The starting design was a 73-residue helical minibinder directed at TsaE, a tRNA threonylcarbamoyladenosine biosynthesis protein, from an unclassified member of the Acidobacteriota. All structures and binding effects described here were computed, and none was measured.

Target sequence: MRPPRGSARNRSWPATSSPTSRAPSGSWSARVREALTRSEAETEALAAELAAAFQGGEVVLLSGELGSGKTVFVRGLARGVGADPEEVASPTFVLLTSYPGRLTLHHADLYRLSGNGDDRELGLEELPGPRGVLAVEWAERLSGLPWDPALALRVTLEHAGEDARRVRIEKEAA

Starting binder sequence: MEELYREFYRKLLGEGASEEEARGQMAEFRELTERFVEKSGPSDEAAYEHAKRLLRINLNIVALIERQKRARQ

The binder rested on the target through its second and third helices. Helix 2 ran from target Phe93 and Val94 toward Pro100, and formed salt bridges with target Asp84 and Glu87. Helix 3 lay across a leucine-rich surface that included target Leu95, Leu96, Leu113 and Leu122, with polar contacts to Ser98, Ser114 and Glu126. Each mutant was built on the best design available at that point, termed the parent. Replacements always refer to the binder.

With R6A+Q68E, the predicted association with the target improved. Binder Gln68, near the end of helix 3, had hydrogen-bonded to the side chain and backbone of target Ser114. Glu68 kept these bonds, added one to the Gly117 backbone and packed against Leu113 and Gly117. A carboxylate is well suited to accepting hydrogen bonds from such a loop. Elsewhere, binder Glu21 gained a salt bridge to target Arg112, and binder Gln25 and Glu28 gained bonds to the backbone of target Phe93 and Thr92, respectively. Position 6, in helix 1, had no persistent target contact as either residue. Glu68 was therefore the likelier contributor, although the replacements were not separated. This mutant became the parent.

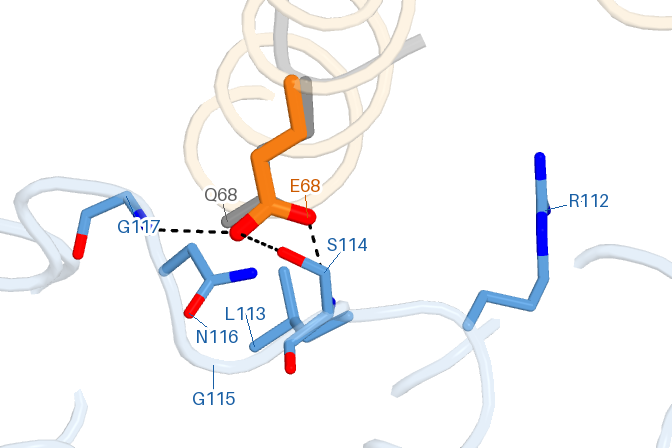
Q68E beside target Arg112 to Gly117, with the old side chain in gray, the new one in orange and target residues in blue. The close-ups each come from a single predicted structure, whose polar contacts are dashed; the text follows the consensus of the predictions, so the two can differ.

When the binder acquired E20L, the modelled complex was about as stable as before. Glutamate and leucine at this helix 2 position both merely grazed target Phe93, so the added hydrophobic group probably had little to bury itself against. The parent was retained.

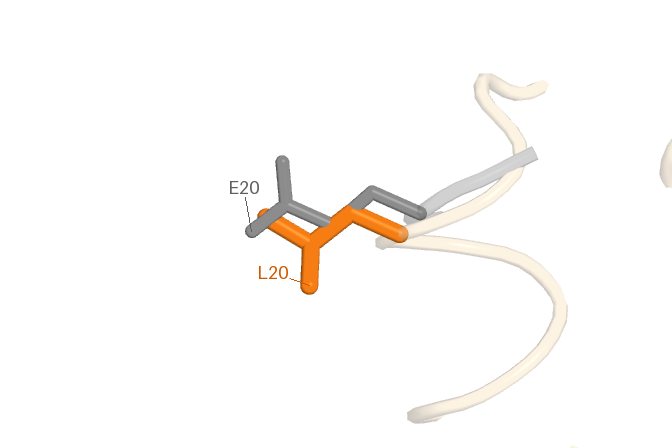
The E20L replacement, with no target residue near enough to be drawn.

E28M+E68V was tested, and computed binding dropped sharply. Binder Glu28, in helix 2, had hydrogen-bonded to the backbone of target Thr92, Phe93 and Val94, whereas Met28 only packed against Val94. Val68 likewise lost the bonds to target Ser114 and Gly117 and made only faint contact with that loop. Both replacements put nonpolar groups where the target offered hydrogen-bonding partners, a plausible cause of the decline, though their shares were unresolved. Neither was kept.

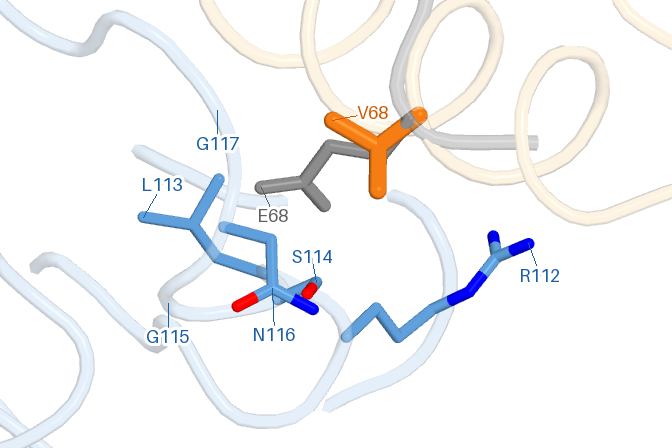
E68V beside the target loop from Arg112 to Gly117.

As for I57E+I61V, the binder was predicted to bind far less well. Binder Ile57, in the middle of helix 3, had packed against target Leu96, Gly123, Leu124 and Leu127, but Glu57 met only Leu122. One turn along, the smaller Val61 retained target Leu95 and Leu122 and reached Glu121, but lost Leu113. The binder's salt bridge from Arg56 to target Glu126 also disappeared. Introducing a charge among leucines while trimming the neighboring side chain probably disrupted the hydrophobic center of the interface. The parent stood.

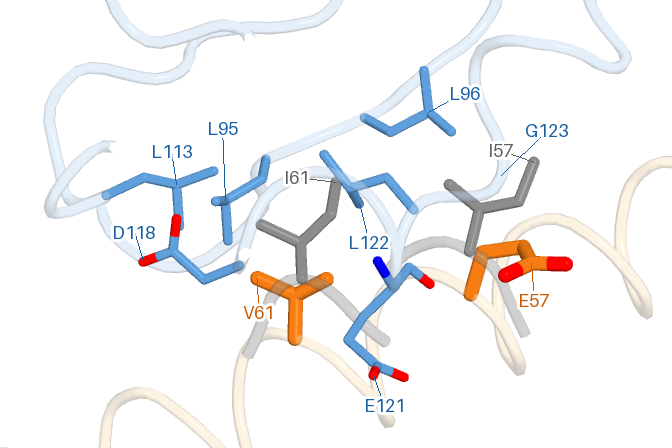
I57E+I61V among target Leu95, Leu96, Leu113, Asp118 and Glu121 to Gly123.

Relative to the parent, the R67N mutant was predicted to be the weaker binder. Binder Arg67, in helix 3, had only brushed target Asp118, and Asn67 made no lasting contact, so direct contacts explained little. Arginine may have offered longer-range attraction to this acidic loop, and it favors helices more than asparagine does. The binder's Glu21 salt bridge and Gln25 backbone bond were also lost, but they vanished in many unrelated mutants and could not be tied specifically to this site. Arg67 was retained.

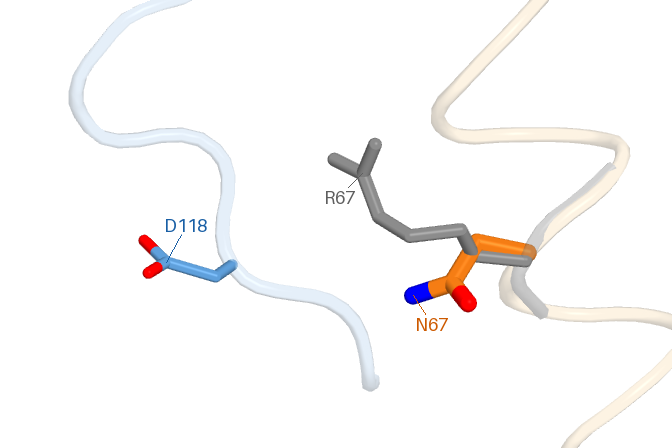
R67N near target Asp118.

With E28Y, the modelled association deteriorated. Binder Tyr28 still packed against target Val94 but made none of the glutamate's bonds to the backbone of Thr92, Phe93 and Val94. This single replacement suggested that the site needed a compact hydrogen-bond acceptor and that packing alone could not substitute, in agreement with the methionine mutant. It was not carried forward.

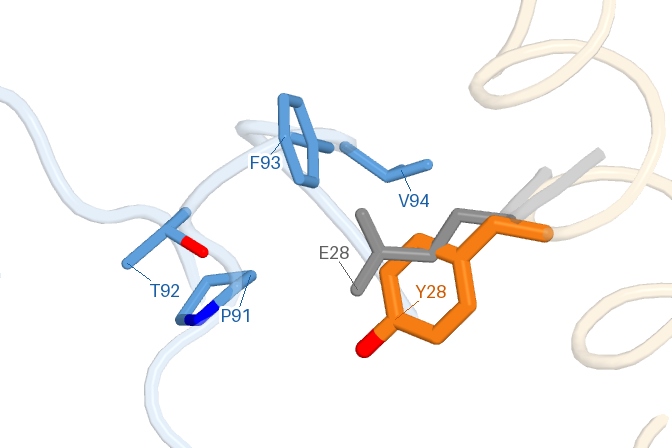
E28Y beside target Pro91, Thr92, Phe93 and Val94.

Once the binder carried L54A+L64V, the complex was expected to be less stable. Both replacements shortened helix 3 side chains. Binder Leu54 had covered target Leu96 and Thr97, whereas Ala54 scarcely reached Leu96. Val64 kept target Leu113 and Leu122 but lost the leucine's contacts with Gly117, Asp118 and Asp119. Reduced packing at either site or both could account for the result, and the parent was unchanged.

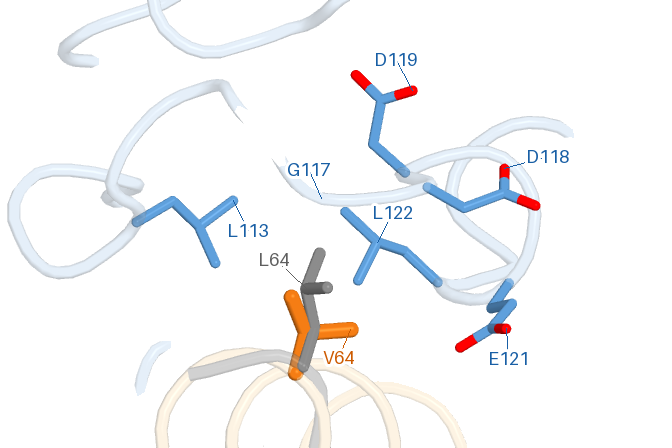
L64V near target Leu113, Gly117 to Asp119, Glu121 and Leu122.

Testing I61T+R67Y gave a steep fall in predicted binding. Binder Ile61 had bridged target Leu95, Leu113 and Leu122, while the smaller, more polar Thr61 reached only Leu95. Tyr67 lost the marginal contact with target Asp118, and binder Glu68 now lay close to the like charge of that aspartate. Poorer filling of the leucine patch was a likely factor, but removing Arg67 had already been unfavorable on its own. The mutant was discarded.

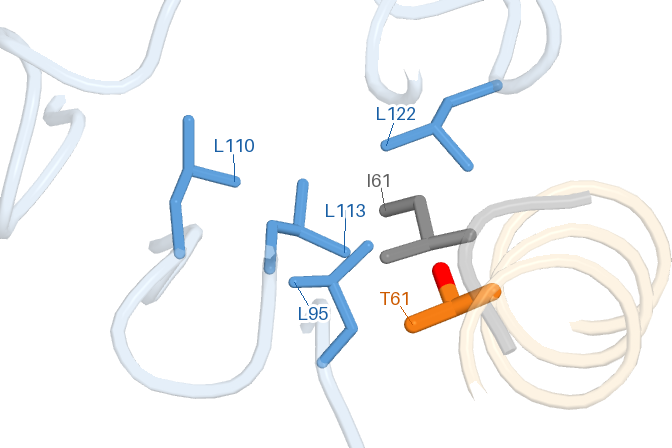
I61T among target Leu95, Leu110, Leu113 and Leu122.

In the case of I65D, the binder ended up with weaker computed binding. Binder Ile65, in helix 3, had packed against target Arg112 and Leu113. Asp65 formed a salt bridge with Arg112 but gave up the packing. The ion pair apparently did not repay the lost nonpolar contact, perhaps because charges pay a price for shedding water. Ile65 was kept.

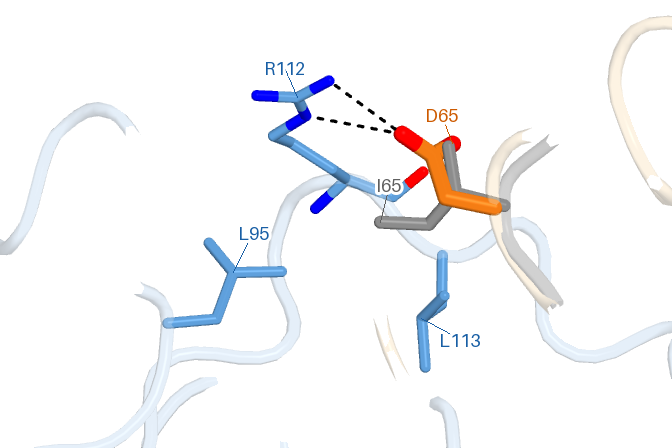
I65D beside target Leu95, Arg112 and Leu113.

Compared with the parent, I65N+R67Q was predicted to bind more weakly. Binder Asn65 packed against target Arg112 but, like aspartate, lost Leu113, and Gln67 had no stable target contact. The result fitted a preference for a hydrophobic residue at 65, although the loss of Arg67 may also have contributed. Neither replacement was adopted.

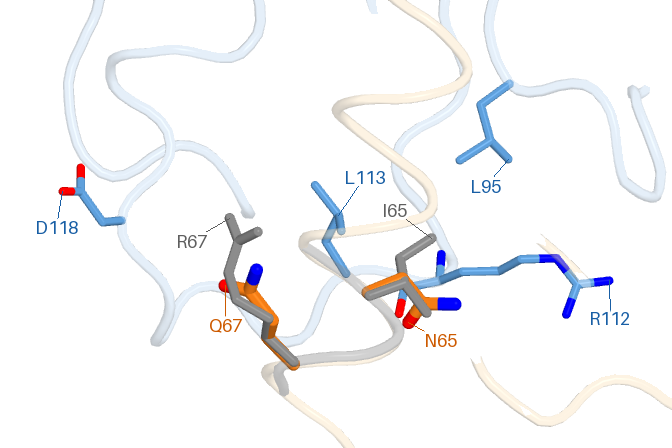
I65N+R67Q near target Leu95, Arg112, Leu113 and Asp118.

With H50Q+E68T, the predicted association worsened. Binder His50, early in helix 3, had hydrogen-bonded to target Ser98, whereas Gln50 only skimmed Thr104 and His106. Thr68, despite its hydroxyl, made none of the glutamate's bonds to target Ser114 and Gly117. Polarity alone thus seemed insufficient at 68, although the effects of the two replacements could not be distinguished. The parent remained in place.

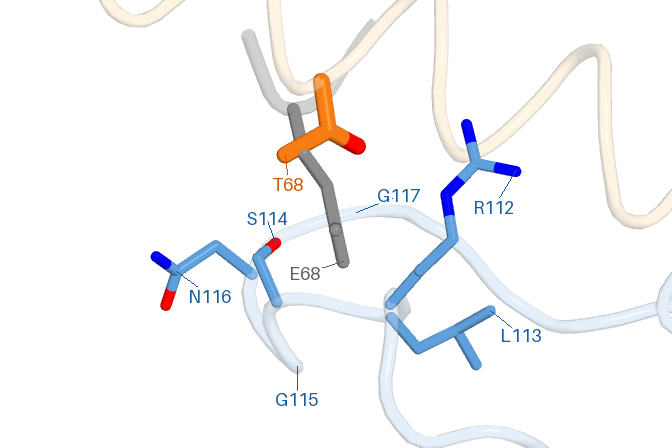
E68T beside target Arg112 to Gly117.

On acquiring G24A, the binder was expected to form a complex of about the same stability. The added methyl group in helix 2 turned a glancing contact with target Phe93 into packing, while the salt bridge from binder Glu21 to target Arg112 was lost. These changes were either minor or offsetting, and Gly24 was retained.

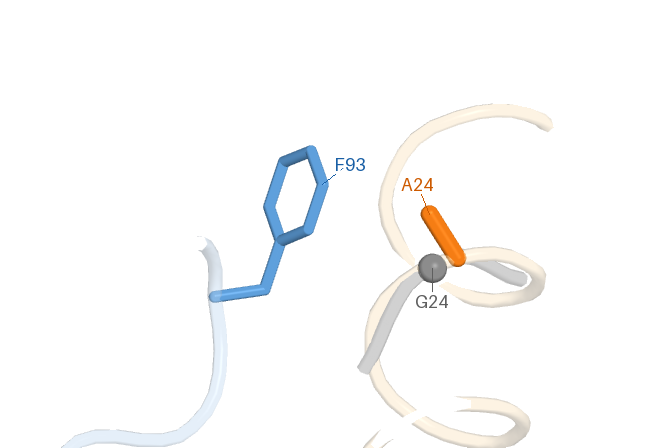
G24A beside target Phe93.

A17V+R53L was tested, and binding rose in the model. Binder position 17, in a loop, had no sustained target contact before or after. In helix 3, Leu53 packed against target Glu126 in place of the salt bridge made by Arg53, and binder Ser40 gained contact with target Pro100. Binder Gln25, Arg35 and His50 lost their polar links to target Phe93, Glu87 and Ser98, respectively, so the contacts did not readily explain the gain. Possibly Arg53 had been redundant, since binder Arg56 also paired with Glu126. Neither replacement could be credited alone, and both passed into the new parent.

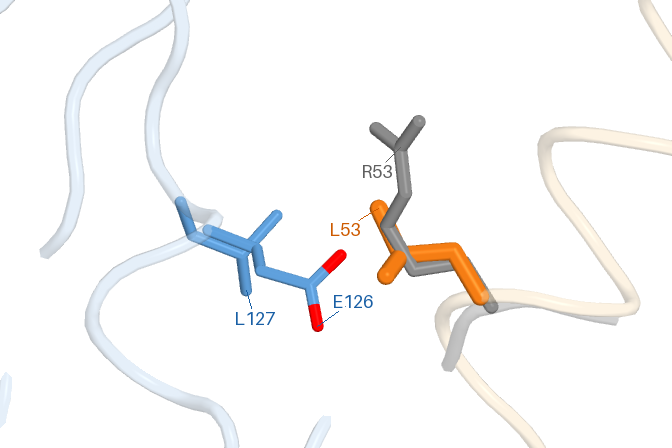
R53L beside target Glu126 and Leu127.

As for Q25F, the binder was predicted to bind better. In this parent, binder Gln25 packed against target Phe93 without hydrogen-bonding to it. Phe25 packed against both Phe93 and Val94, while binder Phe29 gained contact with target Val94 and binder Ile61 with target Leu113. The aromatic ring probably covered the hydrophobic side chains of this target loop better than an amide could. This mutant became the parent.

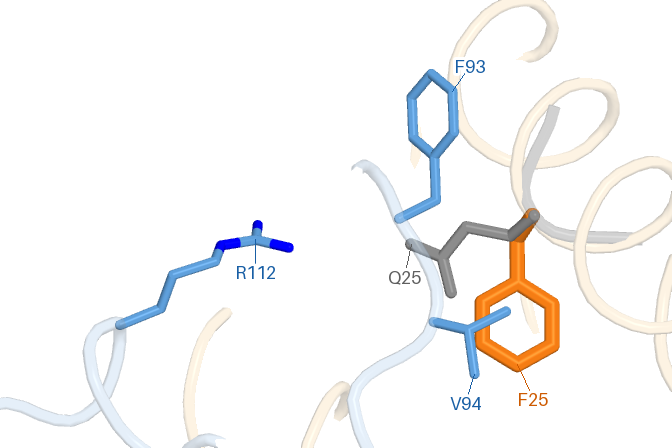
Q25F near target Phe93, Val94 and Arg112.

Against this parent, the E68D mutant was expected to be about as good a binder. The shorter binder Asp68 kept a hydrogen bond to target Ser114 but lost the backbone bonds and packing at Ser114 and Gly117. Those additional contacts therefore seemed dispensable here, at least while a carboxylate still engaged Ser114. Glu68 was retained.

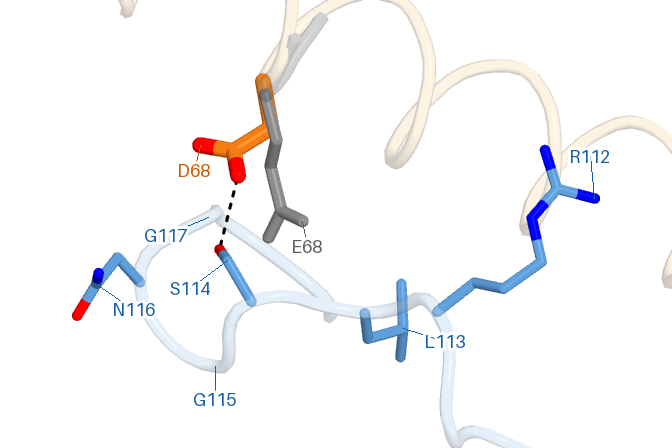
E68D beside target Arg112 to Gly117.

The best design overall was R6A+A17V+Q25F+R53L+Q68E. It had a confidently modelled interface and was predicted to bind far better than the starting design.

Final binder sequence: MEELYAEFYRKLLGEGVSEEEARGFMAEFRELTERFVEKSGPSDEAAYEHAKLLLRINLNIVALIEREKRARQ

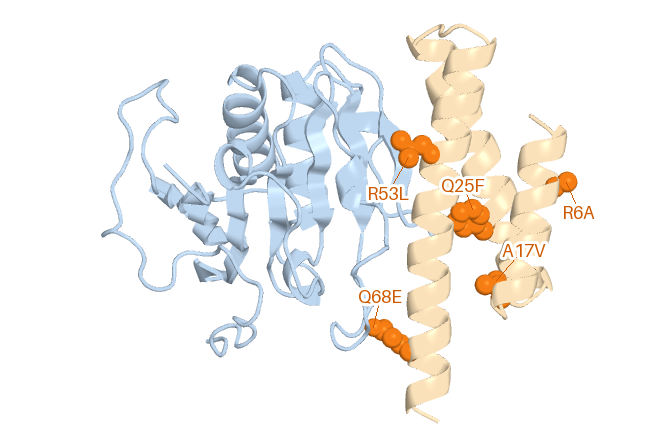
The whole final complex, with the target in pale blue, the binder in pale orange and side chains that differ from the start as orange spheres.

Taken together, the predictions favored a well-filled hydrophobic interface bordered by hydrogen bonds to the target's loops. On binder helix 3, Leu54, Ile57, Ile61, Leu64 and Ile65 covered the leucine-rich surface, while Asn58 and Asn60, which were never varied, bonded to the target backbone. On helix 2, the predictions favored an aromatic residue at 25 against target Phe93 and Val94, and glutamate at 28 for the backbone of the same loop. Either acidic residue suited binder position 68, facing target Ser114. Arginine was preferred at 67 for uncertain reasons, and leucine at 53 was favored in combination with Val17.

The predictions argued against smaller, polar or charged residues in the hydrophobic row of helix 3, even where a new salt bridge formed. They also disfavored replacing the carboxylates at binder positions 28 and 68 with side chains that failed to hydrogen-bond to the target. Much of this evidence came from paired replacements, with the clearest single-site support at positions 25, 28, 65 and 67.